Target, a HicB-like antitoxin domain-containing protein from Selenomonadaceae: MKHYYPAVFETAEEGGYTVTIPDIEGCFTEGRTLEQAMWMAQDAIGCMLEGTDEKDYPRARGVKSVDTSEFADCFVTLVEFDRQIYEQRCRDILIAREQLAALA

Starting design, a 74-residue minibinder: LREIAKDPRAFRRAMYEAAGAARRSAAGLERFRELIELLRELIESGEINEFFNPPDPARYLRAAETILARLERR

Co-folded model of the target and the binder:
């Protein structure tokens, strides 16, 4: 099942973005590009929601309901989260790390 | 404390839980500050390695410091 969380993408001084996900308390990440920041946001959501039943996931507010007053240069857009996609990414990363360790 | 560095997802989860608690309490804010300092130390010592899921720990540290600074302004 796909879930859509609003996220605040704040421009970082060194380039790229700092990302905050208000409906998942404490959840933040970063990315060097928009694409990487989106990927890392999905990963951060999965990290926080690991072990949580999908029926108990935090409810997402609408994009317009996000208060951006504490952020300077930012925009808000939706981050799509799919638990099955997240879990496959985690397996793929583990496999890749094992392959690299075998080459050392 | 350093056992968390062996599992980068556990470390990030602890960081997020502390950041959330920091909005609710001074104890939570102190915990978040402690984890940020630990992350800085791990980066400087080289104990953060290729298993850390964010590929750029220095950028992640700066993002965490940005969140902390915002919380401390409240």
């Amino acid at each position: 099942m796909k879930h859509y969380y609003p996220a605040v993408f704040e421009t970082a001084e060194e380039g790229g973005y700092t990302v905050t996900i208000p409906d998942i308390e404490g959840c933040f990440t970063e990315g060097r590009t928009l694409e990487q920041a989106m990927w890392m946001a999905q990963d951060a959501i999965g990290c926080m929601l690991e072990g949580t039943d999908e029926k108990d996931y935090p409810r997402a507010r609408g994009v317009k309901s996000v208060d951006t007053s504490e952020f300077a240069d930012c925009f808000v857009t939706l981050v799509e989260f799919d638990r099955q996609i997240y879990e496959q990414r985690c397996r793929d990363i583990l496999i890749a790390r094992e392959q690299l360790a075998a080459l050392a | 404390l350093r056992e968390i560095a062996k599992d980068p997802r556990a470390f990030r989860r602890a960081m997020y839980e502390a950041a959330g608690a920091a909005r609710r309490s001074a104890a939570g804010l102190e915990r978040f500050r402690e984890l940020i300092e630990l992350l800085r130390e791990l980066i400087e010592s080289g104990e953060i390695n290729e298993f850390f899921n964010p590929p750029d720990p220095a950028r992640y540290l700066r993002a965490a410091e940005t969140i902390l600074a915002r919380l401390e302004r409240r």

The site spans strands, loops and a helical face of the target. Target F28, A44, C47 and M48 offer nonpolar surface, while E10, E14, E25, E30, D43, E50 and E70 supply negative charge. The binder meets them mainly with helices 2 and 4.

All structures and changes in binding described here are computed rather than measured. Each variant is built from and compared with the reference, the best design up to that point. Substitutions are always in the binder, and target residues are labelled as such.

## Variant 1: R23Q

R23, in helix 2, forms a salt bridge with target E70. With glutamine there, predicted binding is about the same, and the reference stands. Q23 only grazes target E25 and G26, so the bridge appears dispensable.

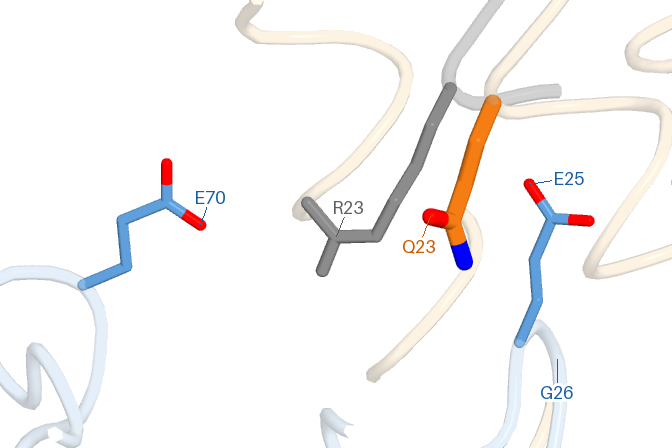
R23Q near target E25, G26 and E70, with the old side chain gray, the new one orange and target residues blue. Dashes in these pictures mark polar contacts in a single prediction; some don't hold up in repeat predictions, and the text doesn't count them.

## Variant 2: R70Y

R70, in helix 4, pairs with target E10, rests against target E70 and F71, and hydrogen-bonds to the backbone of target E70. Tyrosine comes out behind in the prediction. It keeps target F71 and hydrogen-bonds to target E10, but this probably cannot replace the lost charge pair and backbone bond.

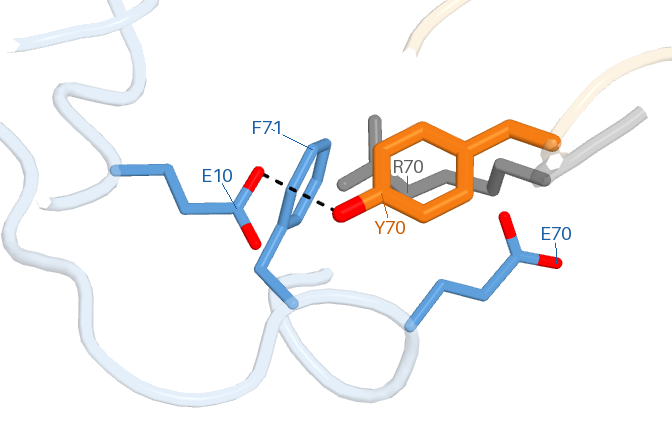
R70Y beside target E10, E70 and F71.

## Variant 3: D56A, I67E

Loop residue D56 brushes target E30, and I67 in helix 4 lies against target F28. Predicted binding is weaker. A56 and E67 make only glancing contacts. A carboxylate beside an aromatic ring is a plausible cost, though the substitutions are not tested separately.

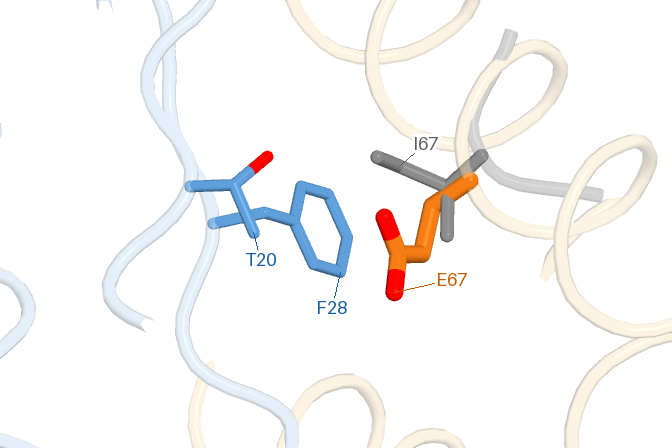
I67E with target T20 and F28.

## Variant 4: R13K, R59I, Y60Q, R70G

R13, in helix 2, hydrogen-bonds to the target backbone at C47 and E50. In helix 4, R59 bridges to target E14 and E30 and bonds to the backbone of target G15 and G31; Y60 touches target F28; and R70 engages target E10, E70 and F71. The predicted effect is strongly negative. The binder cannot be placed reliably, so no new contacts can explain the loss.

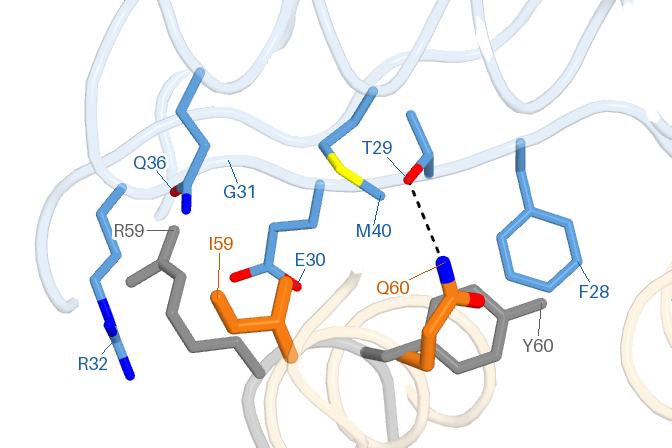
R59I and Y60Q with target F28, E30, R32 and their neighbours.

## Variant 5: N53M, A64I

N53, in a loop, lightly touches target I93 and R97, while A64 in helix 4 sits against target F28. The pair weakens predicted binding. M53 reaches target W39 and M40, and I64 still meets target F28, but binder Y16 loses target G26 and C27. Extra bulk at 64 may shift the neighbouring packing, although M53 could also be responsible.

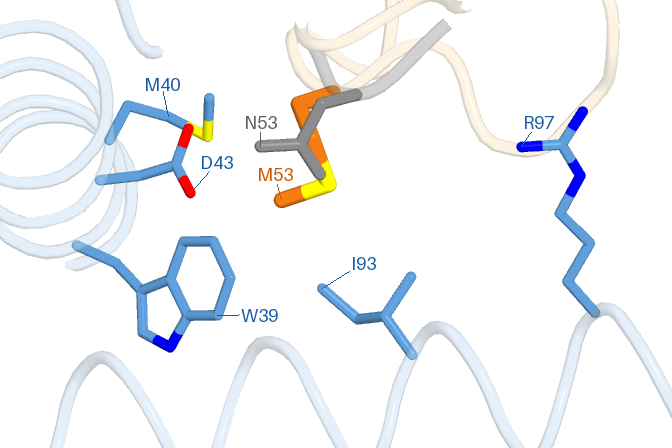
N53M among target W39, M40, D43, I93 and R97.

## Variant 6: Y60F, T66R

In helix 4, Y60 contacts target F28 and T66 scarcely reaches target E10. Predicted binding is stronger, and this variant becomes the reference. F60 keeps the aromatic contact. R66 lies against target A12, hydrogen-bonds to target T18 and pairs with target E14, which binder R59 releases. These contacts offer a likely reason, but F60 may share the credit.

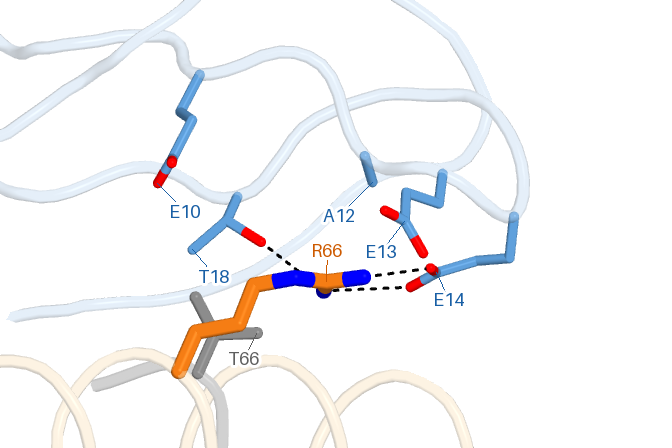
T66R with target E10, A12, E14 and T18.

## Variant 7: R66F

The newly introduced R66 engages target A12, E14 and T18. Replacing it has a negative predicted effect. F66 leans on target E10 and T18 but offers neither salt bridge nor hydrogen bond, suggesting that this acidic patch prefers a cation to a ring.

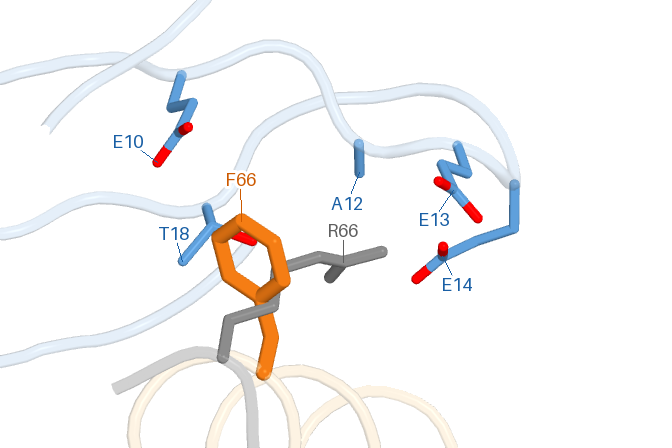
R66F near target E10, A12, E14 and T18.

## Variant 8: R24L, F32L, R59K, A63L

R24 in helix 2 pairs with target E25, F32 in helix 3 and A63 in helix 4 touch target F28, and R59 holds target E30 and nearby backbone. The variant comes out far behind in the prediction. L24 and L32 lose steady contact, while K59 keeps the bridge to target E30. L63 spreads across target T18, F28 and T29, and binder R66 loses its partners. Crowding at 63 is one possible cause among several.

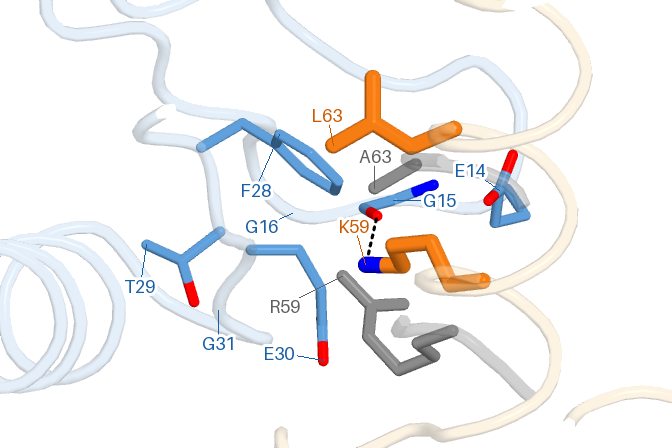
R59K and A63L with target E14, G15, F28, T29 and E30.

## Variant 9: A64W

A64 presents its methyl group to target F28. With tryptophan, predicted binding is much weaker. W64 hardly touches that ring, binder F32 and F60 lose it, and binder Y16 loses its hydrogen bond to the target backbone. The indole probably cannot fit and disrupts the surrounding cluster.

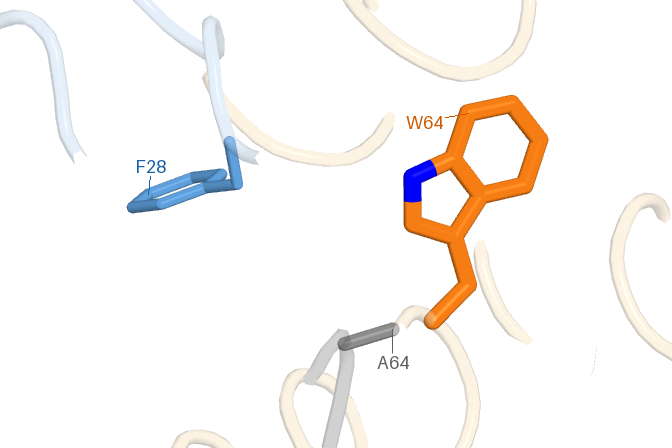
A64W beside target F28.

## Variant 10: R13L, E50A, F51I, R59I

R13 and R59 both hydrogen-bond to target backbone, and R59 also pairs with target E30. In the binder's loop, E50 bridges to target R97, which F51 skims. The predicted effect is negative. L13 and I59 retain packing without polar bonds, and A50 and I51 have no steady partners. The lost polar interactions are a likely cost, but no single substitution can be blamed.

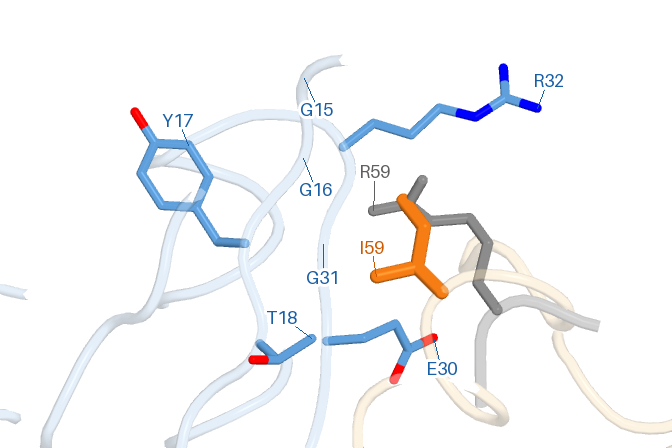
R59I with target G15, E30, G31 and R32.

## Variant 11: F32I, N49I, R59L, R74M

F32 touches target F28, loop residue N49 has no steady contact, and R59 and the terminal R74 pair with target E30 and E70, respectively. Predicted binding weakens. I32, I49 and M74 make no lasting contact, while L59 lies along target E30, G31 and R32 without polar bonds. Lost charge pairs and lost aromatic packing may both matter.

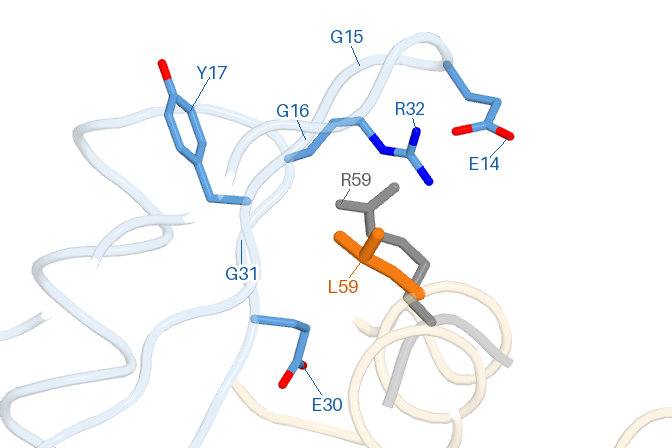
R59L near target G15, E30, G31 and R32.

## Variant 12: Y16F

Y16, in helix 2, nestles against target F28, A44, C47 and M48 and hydrogen-bonds to the backbone of target F28. Phenylalanine comes out ahead in the prediction and is carried forward. F16 gives up the hydrogen bond, keeps the packing and adds target G26 and C27. In this largely nonpolar pocket, burying a hydroxyl probably costs more than its bond returns.

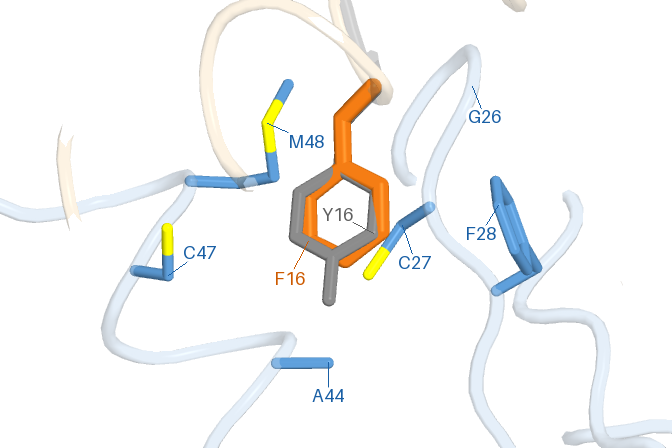
Y16F among target G26, C27, F28, A44, C47 and M48.

## Variant 13: F51E, R59Q, F60Y, R66N

F51 now rests on target R97 and L100, F60 touches target F28, and R59 and R66 pair with target E30 and E14, respectively. Predicted binding is far weaker. E51 only brushes target R97, Q59 touches target E30 without a salt bridge, Y60 meets target F28 and E30, and N66 disengages. Removing two cations from an acidic surface is a likely contributor, though not isolated here.

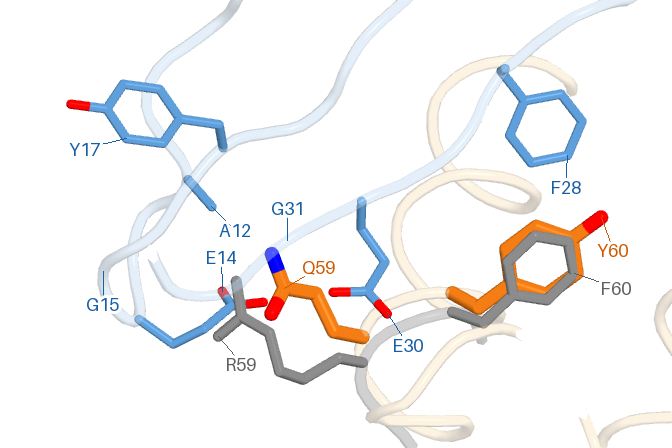
R59Q and F60Y with target E14, F28, E30 and G31.

## Variant 14: R23Q, R24H, F51D, N53I

R23 now only grazes target E70, R24 pairs with target E25, F51 lies against target R97 and L100, and N53 hydrogen-bonds to target D43. The predicted effect is positive, and all four substitutions enter the reference. H24 touches and hydrogen-bonds to target E25, and D51 forms a salt bridge with target R97; Q23 and I53 make only faint contacts. The new charge pair may help, but the gain belongs to the group.

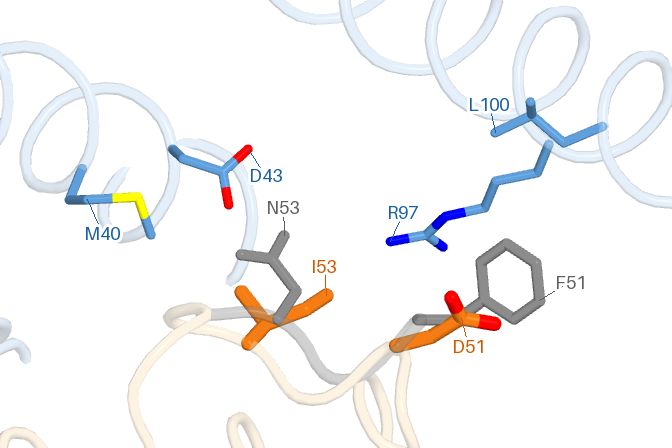
F51D and N53I with target M40, D43, R97 and L100.

## Variant 15: E50P

Binder E50, in the loop, has no steady partner in the current reference. Predicted binding is essentially unchanged, and the substitution is not kept. Proline makes no lasting contact either, and the loop apparently tolerates its rigidity.

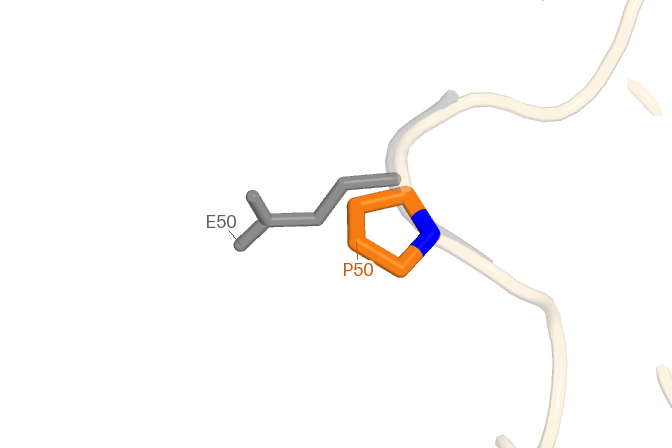
E50P, with no target residue close enough to be drawn.

## Variant 16: F16M

F16 occupies the pocket formed by target G26, C27, F28, A44, C47 and M48. Methionine comes out about level in the prediction, so F16 stays. M16 reaches the same residues except target G26, suggesting that nonpolar bulk matters more here than aromaticity.

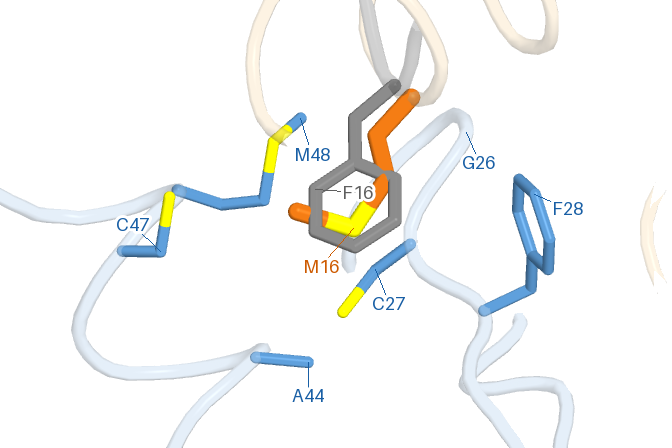
F16M among target G26, C27, F28, A44, C47 and M48.

## Variant 17: S45T, I67V

S45 in helix 3 has no steady target contact, and I67 touches target F28. The predicted effect is neutral, leaving the reference unchanged. T45 remains unengaged and V67 keeps the ring contact, so a slightly smaller hydrophobic side chain seems sufficient.

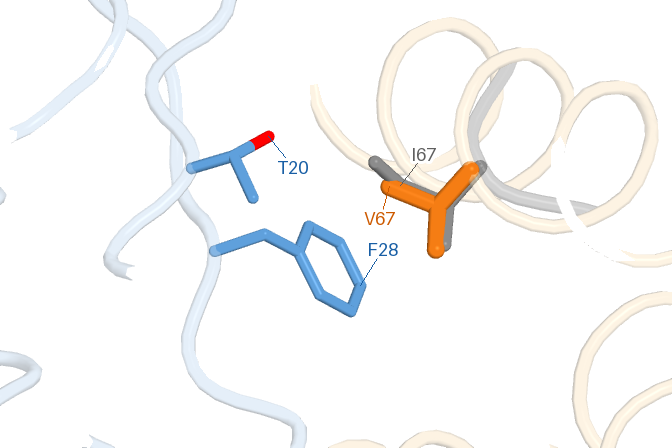
I67V beside target T20 and F28.

## The resulting design

Variant 14 is the best overall, with far stronger predicted binding than the starting design. It carries Y16F, R23Q, R24H, F51D, N53I, Y60F and T66R.

Final sequence: LREIAKDPRAFRRAMFEAAGAAQHSAAGLERFRELIELLRELIESGEINEDFIPPDPARFLRAAERILARLERR

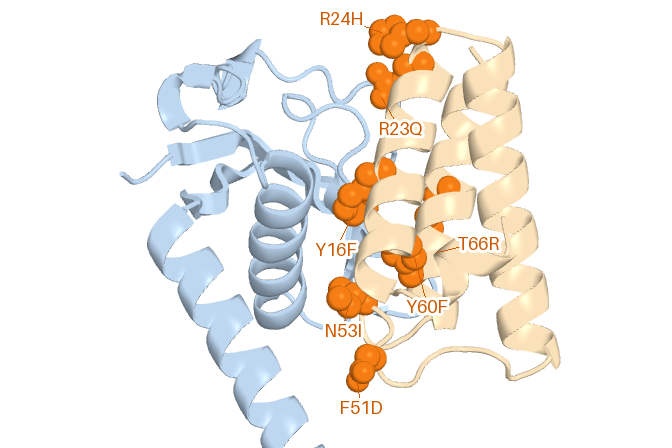
The whole final complex, with the target pale blue, the binder pale orange and side chains that differ from the start as orange spheres.

## What the target wants

The predictions favor a closely fitted nonpolar cluster around target F28, supplied by binder M15, F16, F32, F60, A63, A64 and I67. Position 16 prefers phenylalanine to tyrosine and accepts methionine, and 67 accepts isoleucine or valine. Alanine is favored at 64 and perhaps at 63, where enlargement is tested only in combination.

Around this cluster, the predictions favor arginines that combine charge pairing with hydrogen bonds: R66 toward target E14 and T18, R70 toward target E10 and E70, and R59 toward target E30 and nearby backbone. Single substitutions support R66 and R70. Every variant lacking R59 falls behind in the prediction, but each carries other changes too. Binder D51 opposite target R97 and H24 opposite target E25 belong to a favored combination, while positions 23, 45 and 50 tolerate the substitutions to glutamine, threonine and proline, respectively.

The predictions argue against bulk at 64, against uncharged replacements for the arginines at 66, 70 and probably 59, and, less certainly, against a negative charge beside target F28.